Researcher: One leucine on a target helix meets four side chains of the starting nanobody. The target is the cellobiose-specific PTS IIA component from Candidatus Frackibacter, and both chains are numbered sequentially.

Target: MNLEEVALQIISRGSDARNISYQALAASKAGDFEDAKNLLNEAEEKLQAAHKLQTELLQKKLNTKDPLSILLIHGQDHLMTAMAEKNLIMEMIDLYKRLNNEEIDK

Starting nanobody: QVQLQESGGGLVQPGGSLRLSCAASGSTGPINIMGWYRQPPGKQREWVATISRNGIAVYADSVKGRFAISRDNAKNTVYLQMNDLKPEDTAVYYCNALDDREESWGQGTQVTVSS

Predicted structure:
Amino acid sequence: MNLEEVALQIISRGSDARNISYQALAASKAGDFEDAKNLLNEAEEKLQAAHKLQTELLQKKLNTKDPLSILLIHGQDHLMTAMAEKNLIMEMIDLYKRLNNEEIDK
Amino acid sequence: QVQLQESGGGLVQPGGSLRLSCAASGSTGPINIMGWYRQPPGKQREWVATISRNGIAVYADSVKGRFAISRDNAKNTVYLQMNDLKPEDTAVYYCNALDDREESWGQGTQVTVSS
């Protein structure tokens, strides 16, 4: 497997998961909390799979200064930011749930 | 700010082919990573294919062997050749660009695969 190809897989799958996470946030804004939960679970599964791929790659000898090493660093950044955004979105969904319940309880 | 414009969508019969194009503007050089996503009717947007500045391409399993992504760096344009199209390929196809964590999206082009 080409190392640049693997790095691109990590970037692409991380970006996919980030996009799904924001769709979960949009669903919660619309009050569709079951859909938001399902989308967030899907995003988590995709992030875990991408993280496993990154971990396996890091266990190999990739300690070079060629352009592939730079792309792998970017892949890690992409994955980590996608994970952080997903975690923040999860908290935002909980906030939207609380706000929705307060409106109902008035 | 990078701006993306898709074209090439349309109506096609199963087994047919289409070629999508996406031109990028507002960048001073070749965009590092470009790709395609699609949103089937009533479903979430899903990743399709991605290509690096160096021409390395990766694909979602559902389209591998049927779709080919390519790019022209001089034109900052990405292409998606879609062959052996199936009804489940019906979607709005979005062009995507990723450069230094800045993600840009096109407006989308409709692809409909129907008898």
């Amino acid at each position: 497997m080409n190392l640049e190809e693997v790095a691109l897989q990590i970037i692409s799958r991380g970006s996919d998961a980030r996009n799904i996470s924001y769709q979960a946030l949009a669903a919660s804004k619309a009050g569709d909390f079951e859909d938001a939960k399902n989308l967030l679970n899907e995003a988590e599964e995709k992030l875990q799979a991408a993280h496993k791929l990154q971990t396996e790659l890091l266990q190999k000898k990739l300690n070079t200064k060629d352009p592939l090493s730079i792309l792998l660093i970017h892949g890690q950044d992409h994955l980590m930011t996608a994970m952080a955004e997903k975690n923040l979105i999860m908290e935002m969904i909980d906030l939207y749930k609380r706000l929705n319940n307060e409106e109902i309880d008035k | 700010q990078v701006q993306l414009q898709e074209s090439g969508g349309g109506l096609v019969q199963p087994g047919g082919s289409l070629r999508l194009s996406c031109a990028a503007s507002g960048s001073t050089g070749p965009i590092n990573i470009m790709g395609w996503y699609r949103q089937p009717p009533g479903k979430q947007r899903e990743w399709v294919a991605t290509i690096s500045r160096n021409g390395i391409a990766v694909y979602a399993d559902s389209v591998k062997g049927r779709f080919a992504i390519s790019r022209d760096n001089a034109k900052n344009t990405v292409y998606l050749q879609m062959n052996d199209l199936k009804p489940e390929d019906t979607a709005v196809y979005y062009c995507n660009a990723l450069d230094d964590r800045e993600e840009s999206w096109g407006q989308g082009t409709q692809v409909t695969v129907s008898s």

Modeller: That is the target's L8, contacted by the binder's I33, S52, I56 and V58. Every structure and binding outcome here is computed, not measured.

Researcher: Does A to Y at position 57, in CDR2, improve, impair or maintain binding?

Modeller: It likely impairs it greatly. A57 only grazes target E5, and the variant has no reliable pose. The ring may not fit this loop.

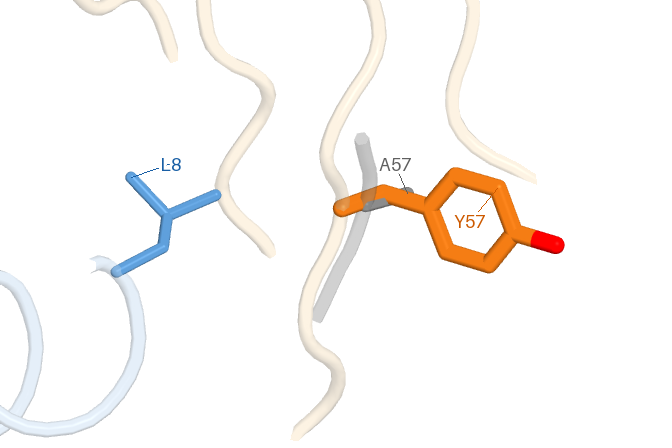
A to Y at 57 on the earlier pose near target L8, with old side chains gray, new orange and target residues blue. The close-ups each come from a single predicted structure, whose polar contacts are dashed; the text follows the consensus of the predictions, so the two can differ.

Researcher: Would V to A at position 58, also in CDR2, outcompete the working design?

Modeller: Plausibly yes, so it becomes the working design. Valine packs against target E5, L8 and Q9, alanine against only E5. Less bulk may let the binder settle more comfortably.

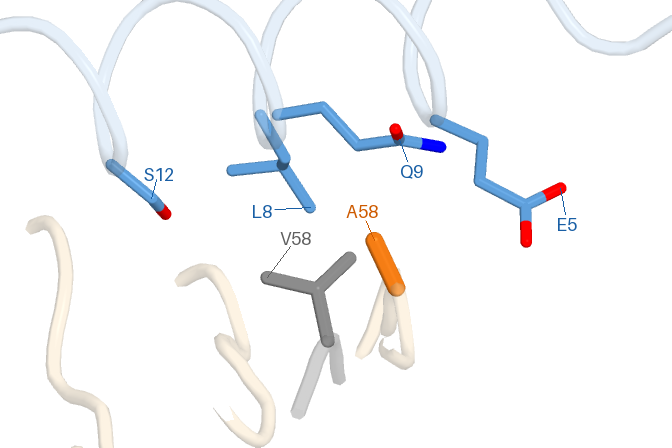
V to A at 58, near target E5, L8 and Q9.

Researcher: Rate S to D at position 52 with A to N at position 58.

Modeller: Very harmful, most likely. These CDR2 residues rest against target L8 and E5, respectively, and no dependable pose remains. Aspartate near the target's glutamates or crowding by asparagine could be responsible.

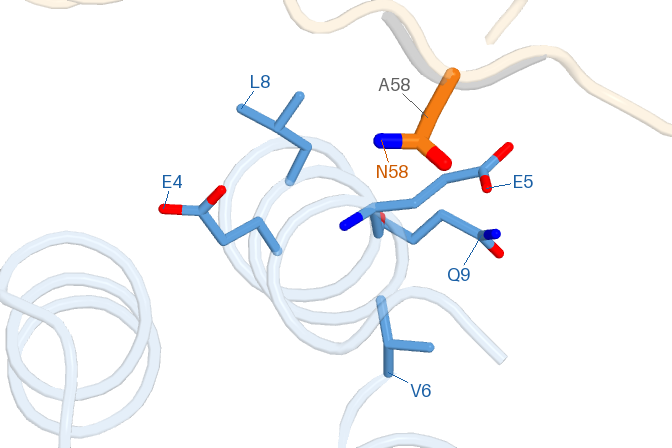
A to N at 58 on the earlier pose, near target E5, L8 and Q9.

Researcher: Could I to Y at position 33, in CDR1, with L to M at position 98, in CDR3, tighten the hold?

Modeller: Yes, a tighter hold is predicted, and both carry forward. Y33 keeps isoleucine's packing on target L8 and I11, adds L71 and H74, and hydrogen-bonds to H74. Flexible M98 keeps leucine's contact with H78 and adds I11 and S15. Both seem to fill more of the surface, so neither gets sole credit.

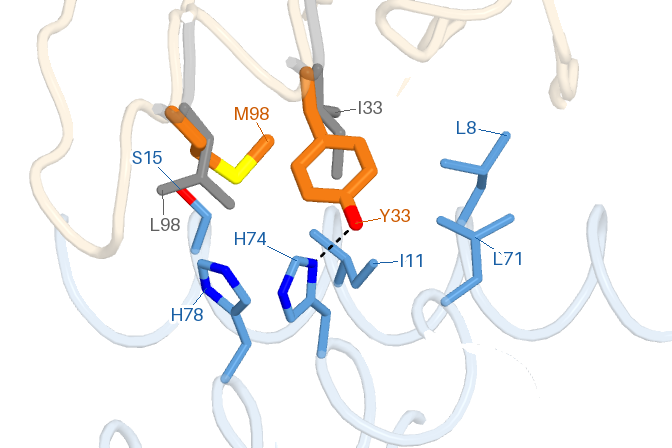
I to Y at 33 and L to M at 98, near target I11, H74 and H78.

Researcher: Any benefit from M to Y at position 98 with R to N at position 101, both in CDR3?

Modeller: None, a large predicted liability, with no credible pose. R101 has no stable target contact, so losing methionine's fit against I11, S15 and H78 is my unproven suspicion.

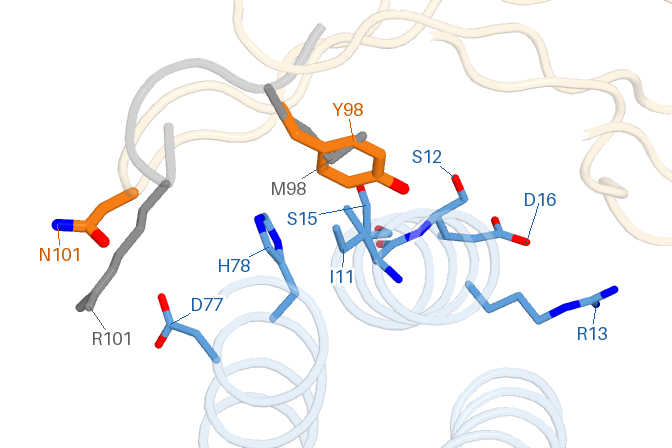
M to Y at 98 and R to N at 101 on the earlier pose, near target I11 and H78.

Researcher: Estimate the effect of Y to Q at position 33 with N to K at position 96, in CDR3.

Modeller: Binding likely suffers greatly. Q33 still hydrogen-bonds to target H74, and K96, like asparagine, to S15. But the ring's packing disappears, as does binder R45's salt bridge with D16. New contacts elsewhere apparently cannot compensate.

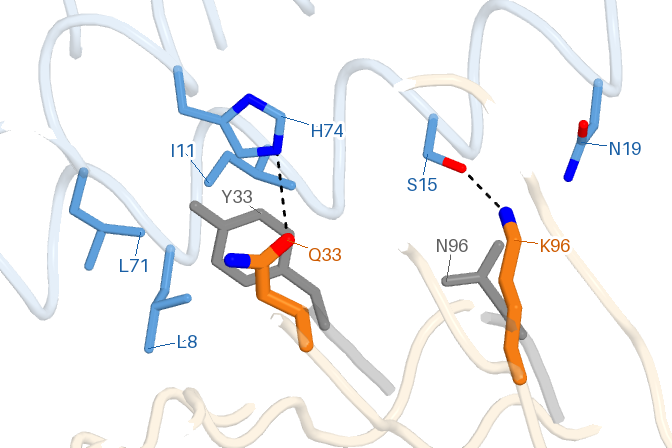
Y to Q at 33 and N to K at 96, near target S15 and H74.

Researcher: Would M to W at position 98 beat the working design?

Modeller: No, it would plausibly lose badly. Tryptophan keeps target H78 but loses I11 and S15. The binder shifts, breaking Y33's bond to H74 and R45's bridge to D16, which suggests the rigid ring is too bulky.

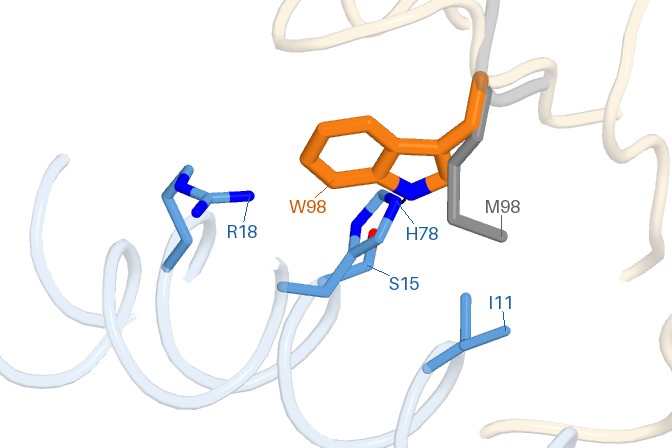
M to W at 98, near target I11, S15 and H78.

Researcher: How do you rate I to E at position 56, in CDR2, with A to G at position 58?

Modeller: Very harmful, most likely. I56 packs on target E4 and L8, whereas E56 leaves L8 and puts a negative charge beside E5. G58 loses alanine's E5 contact and only brushes L8. The pose changes, perhaps through both repulsion and lost packing.

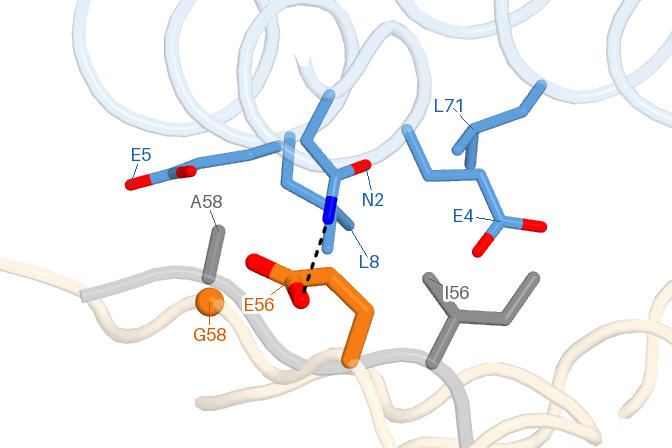
I to E at 56 and A to G at 58, near target E4, E5 and L8.

Researcher: Could M to Y at position 98 with E to Q at position 103, in CDR3, strengthen the hold?

Modeller: No, a much looser hold is expected. Y98 gains a hydrogen bond to target H78 but loses I11. Neutral Q103 still contacts S15 but gives up glutamate's salt bridge with R18 and bond to H78. Either replacement could be costly.

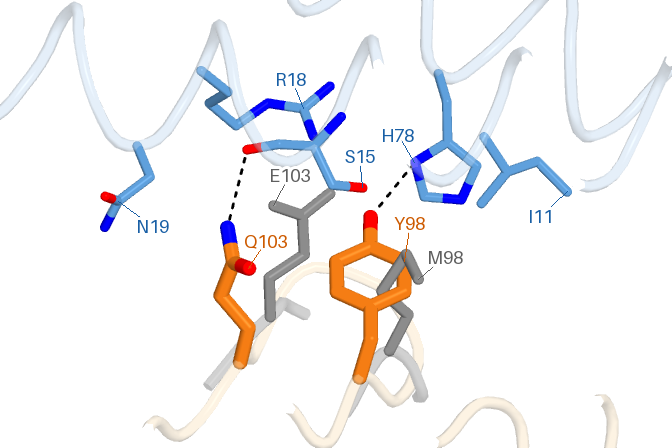
M to Y at 98 and E to Q at 103, near target I11, R18 and H78.

Researcher: Any gain from A to I at position 58?

Modeller: None, it is a large predicted liability. Alanine now nestles against target E5 and L8, while isoleucine yields no trustworthy pose, probably for lack of room.

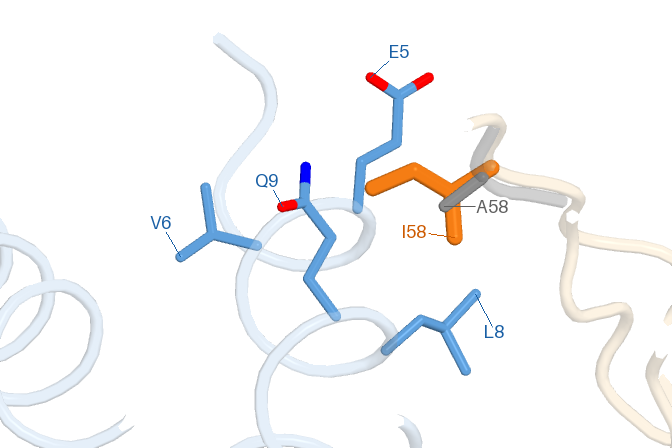
A to I at 58 on the earlier pose, near target E5 and L8.

Researcher: What do Y to R at position 33 and A to K at position 58 do to binding?

Modeller: They likely impair it severely, leaving no reliable pose. Lysine might seem to suit target E5, but both replacements bring long, charged chains to positions that pack on nonpolar L8.

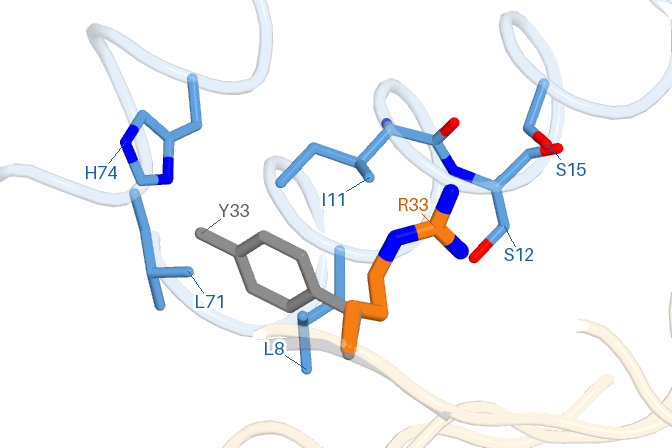
Y to R at 33 on the earlier pose, near target L8, I11 and H74.

Researcher: Would A to V at position 58, restoring the starting residue, outcompete the working design?

Modeller: No, plausibly it loses by far. Alanine's fit on target E5 and L8 gives way to an uncertain pose. Valine does pack in the starting design, so Y33 and M98 may seat the binder with less room here.

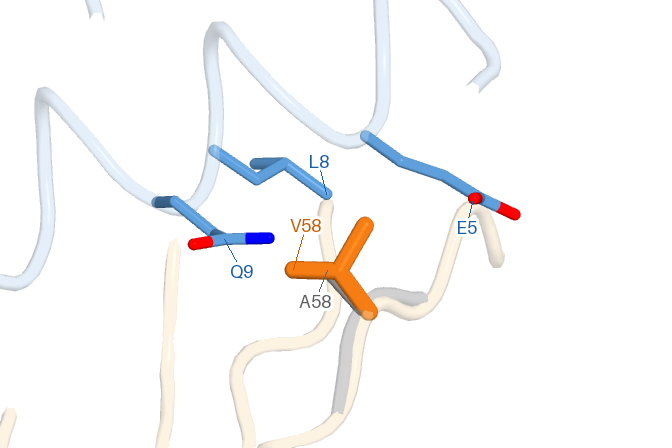
A to V at 58 on the earlier pose, near target E5, L8 and Q9.

Researcher: Rate A to P at position 58 with E to M at position 103.

Modeller: Very harmful, most likely, with no convincing pose. Proline may distort the backbone facing target E5 and L8, and methionine cannot reproduce glutamate's polar bonds to S15, R18 and H78.

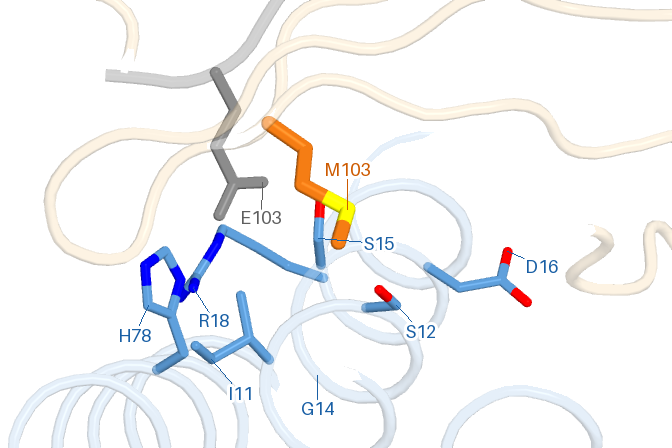
E to M at 103 on the earlier pose, near target S15, R18 and H78.

Researcher: Could Y to R at position 33 alone give a tighter hold?

Modeller: No, a far looser one is predicted, so arginine suffices to unsettle the pose. Its charge probably suits target L8, I11 and L71 poorly compared with tyrosine's ring.

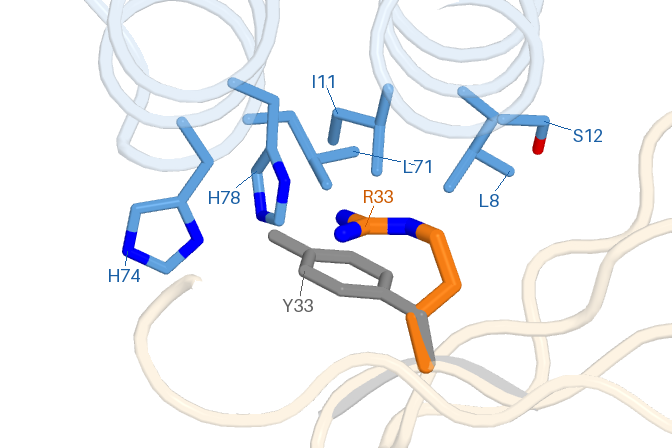
Y to R at 33 on the earlier pose, near target L8, I11 and L71.

Researcher: Any benefit from N to T at position 32, in CDR1?

Modeller: None, a large predicted loss. N32 makes no lasting target contact, and threonine just skims L71 and H74. Neighbouring Y33, however, leaves L71 and trades its H74 hydrogen bond for one to H78. Asparagine may help position that ring.

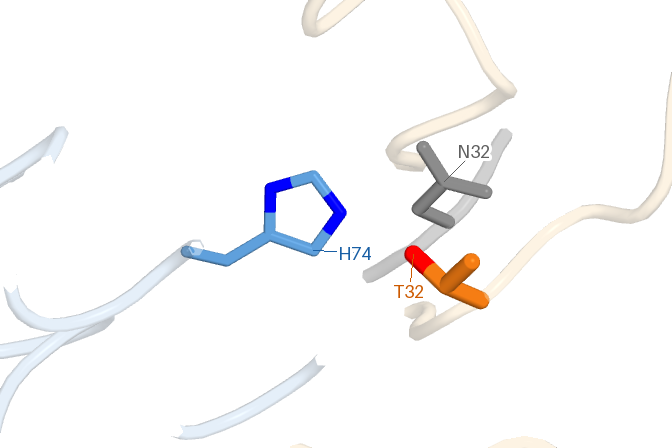
N to T at 32, near target H74.

Researcher: Estimate how A to E at position 58 affects binding.

Modeller: It likely impairs it greatly, and no pose is dependable. Replacing the methyl against target E5 and L8 with glutamate probably adds both crowding and repulsion.

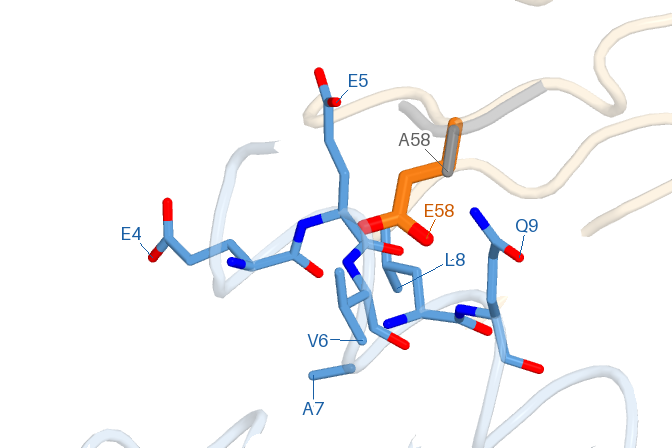
A to E at 58 on the earlier pose, near target E4, E5 and L8.

Researcher: Which design is best overall?

Modeller: The one with Y33, A58 and M98. It is predicted to bind far better than the start, with moderate confidence in its interface.

Final nanobody: QVQLQESGGGLVQPGGSLRLSCAASGSTGPINYMGWYRQPPGKQREWVATISRNGIAAYADSVKGRFAISRDNAKNTVYLQMNDLKPEDTAVYYCNAMDDREESWGQGTQVTVSS

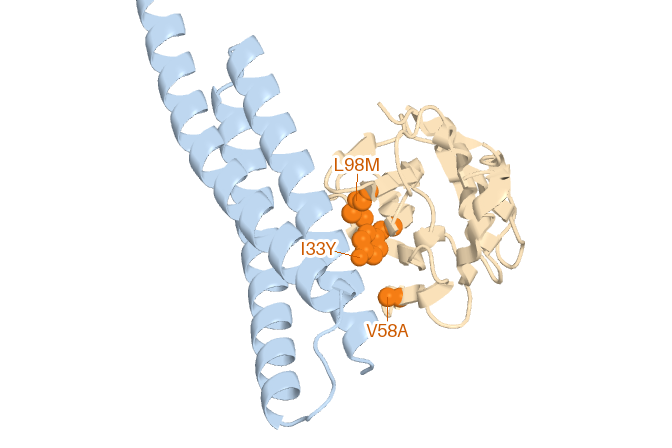
The final complex, target pale blue and binder pale orange, with changed side chains as orange spheres.

Researcher: What does this target want from a binder?

Modeller: The predictions favor close packing around its L8 and I11: a tyrosine at binder position 33 reaching L71 and H74, flexible methionine at 98, nonpolar I56 and small A58, with N32 retained. Polar contacts accompany these, with binder E103 pairing with target R18, R45 with D16, and N96 with S15. Framework Y37, W47 and W105 pack along the same helix, though no variant tests them.

The predictions disfavor anything larger than alanine at 58, arginine at 33 and bulky rings at 57 or 98. Less certainly, since those replacements come in pairs, they also disfavor acidic residues at 52 or 56 and removing the charge at 103.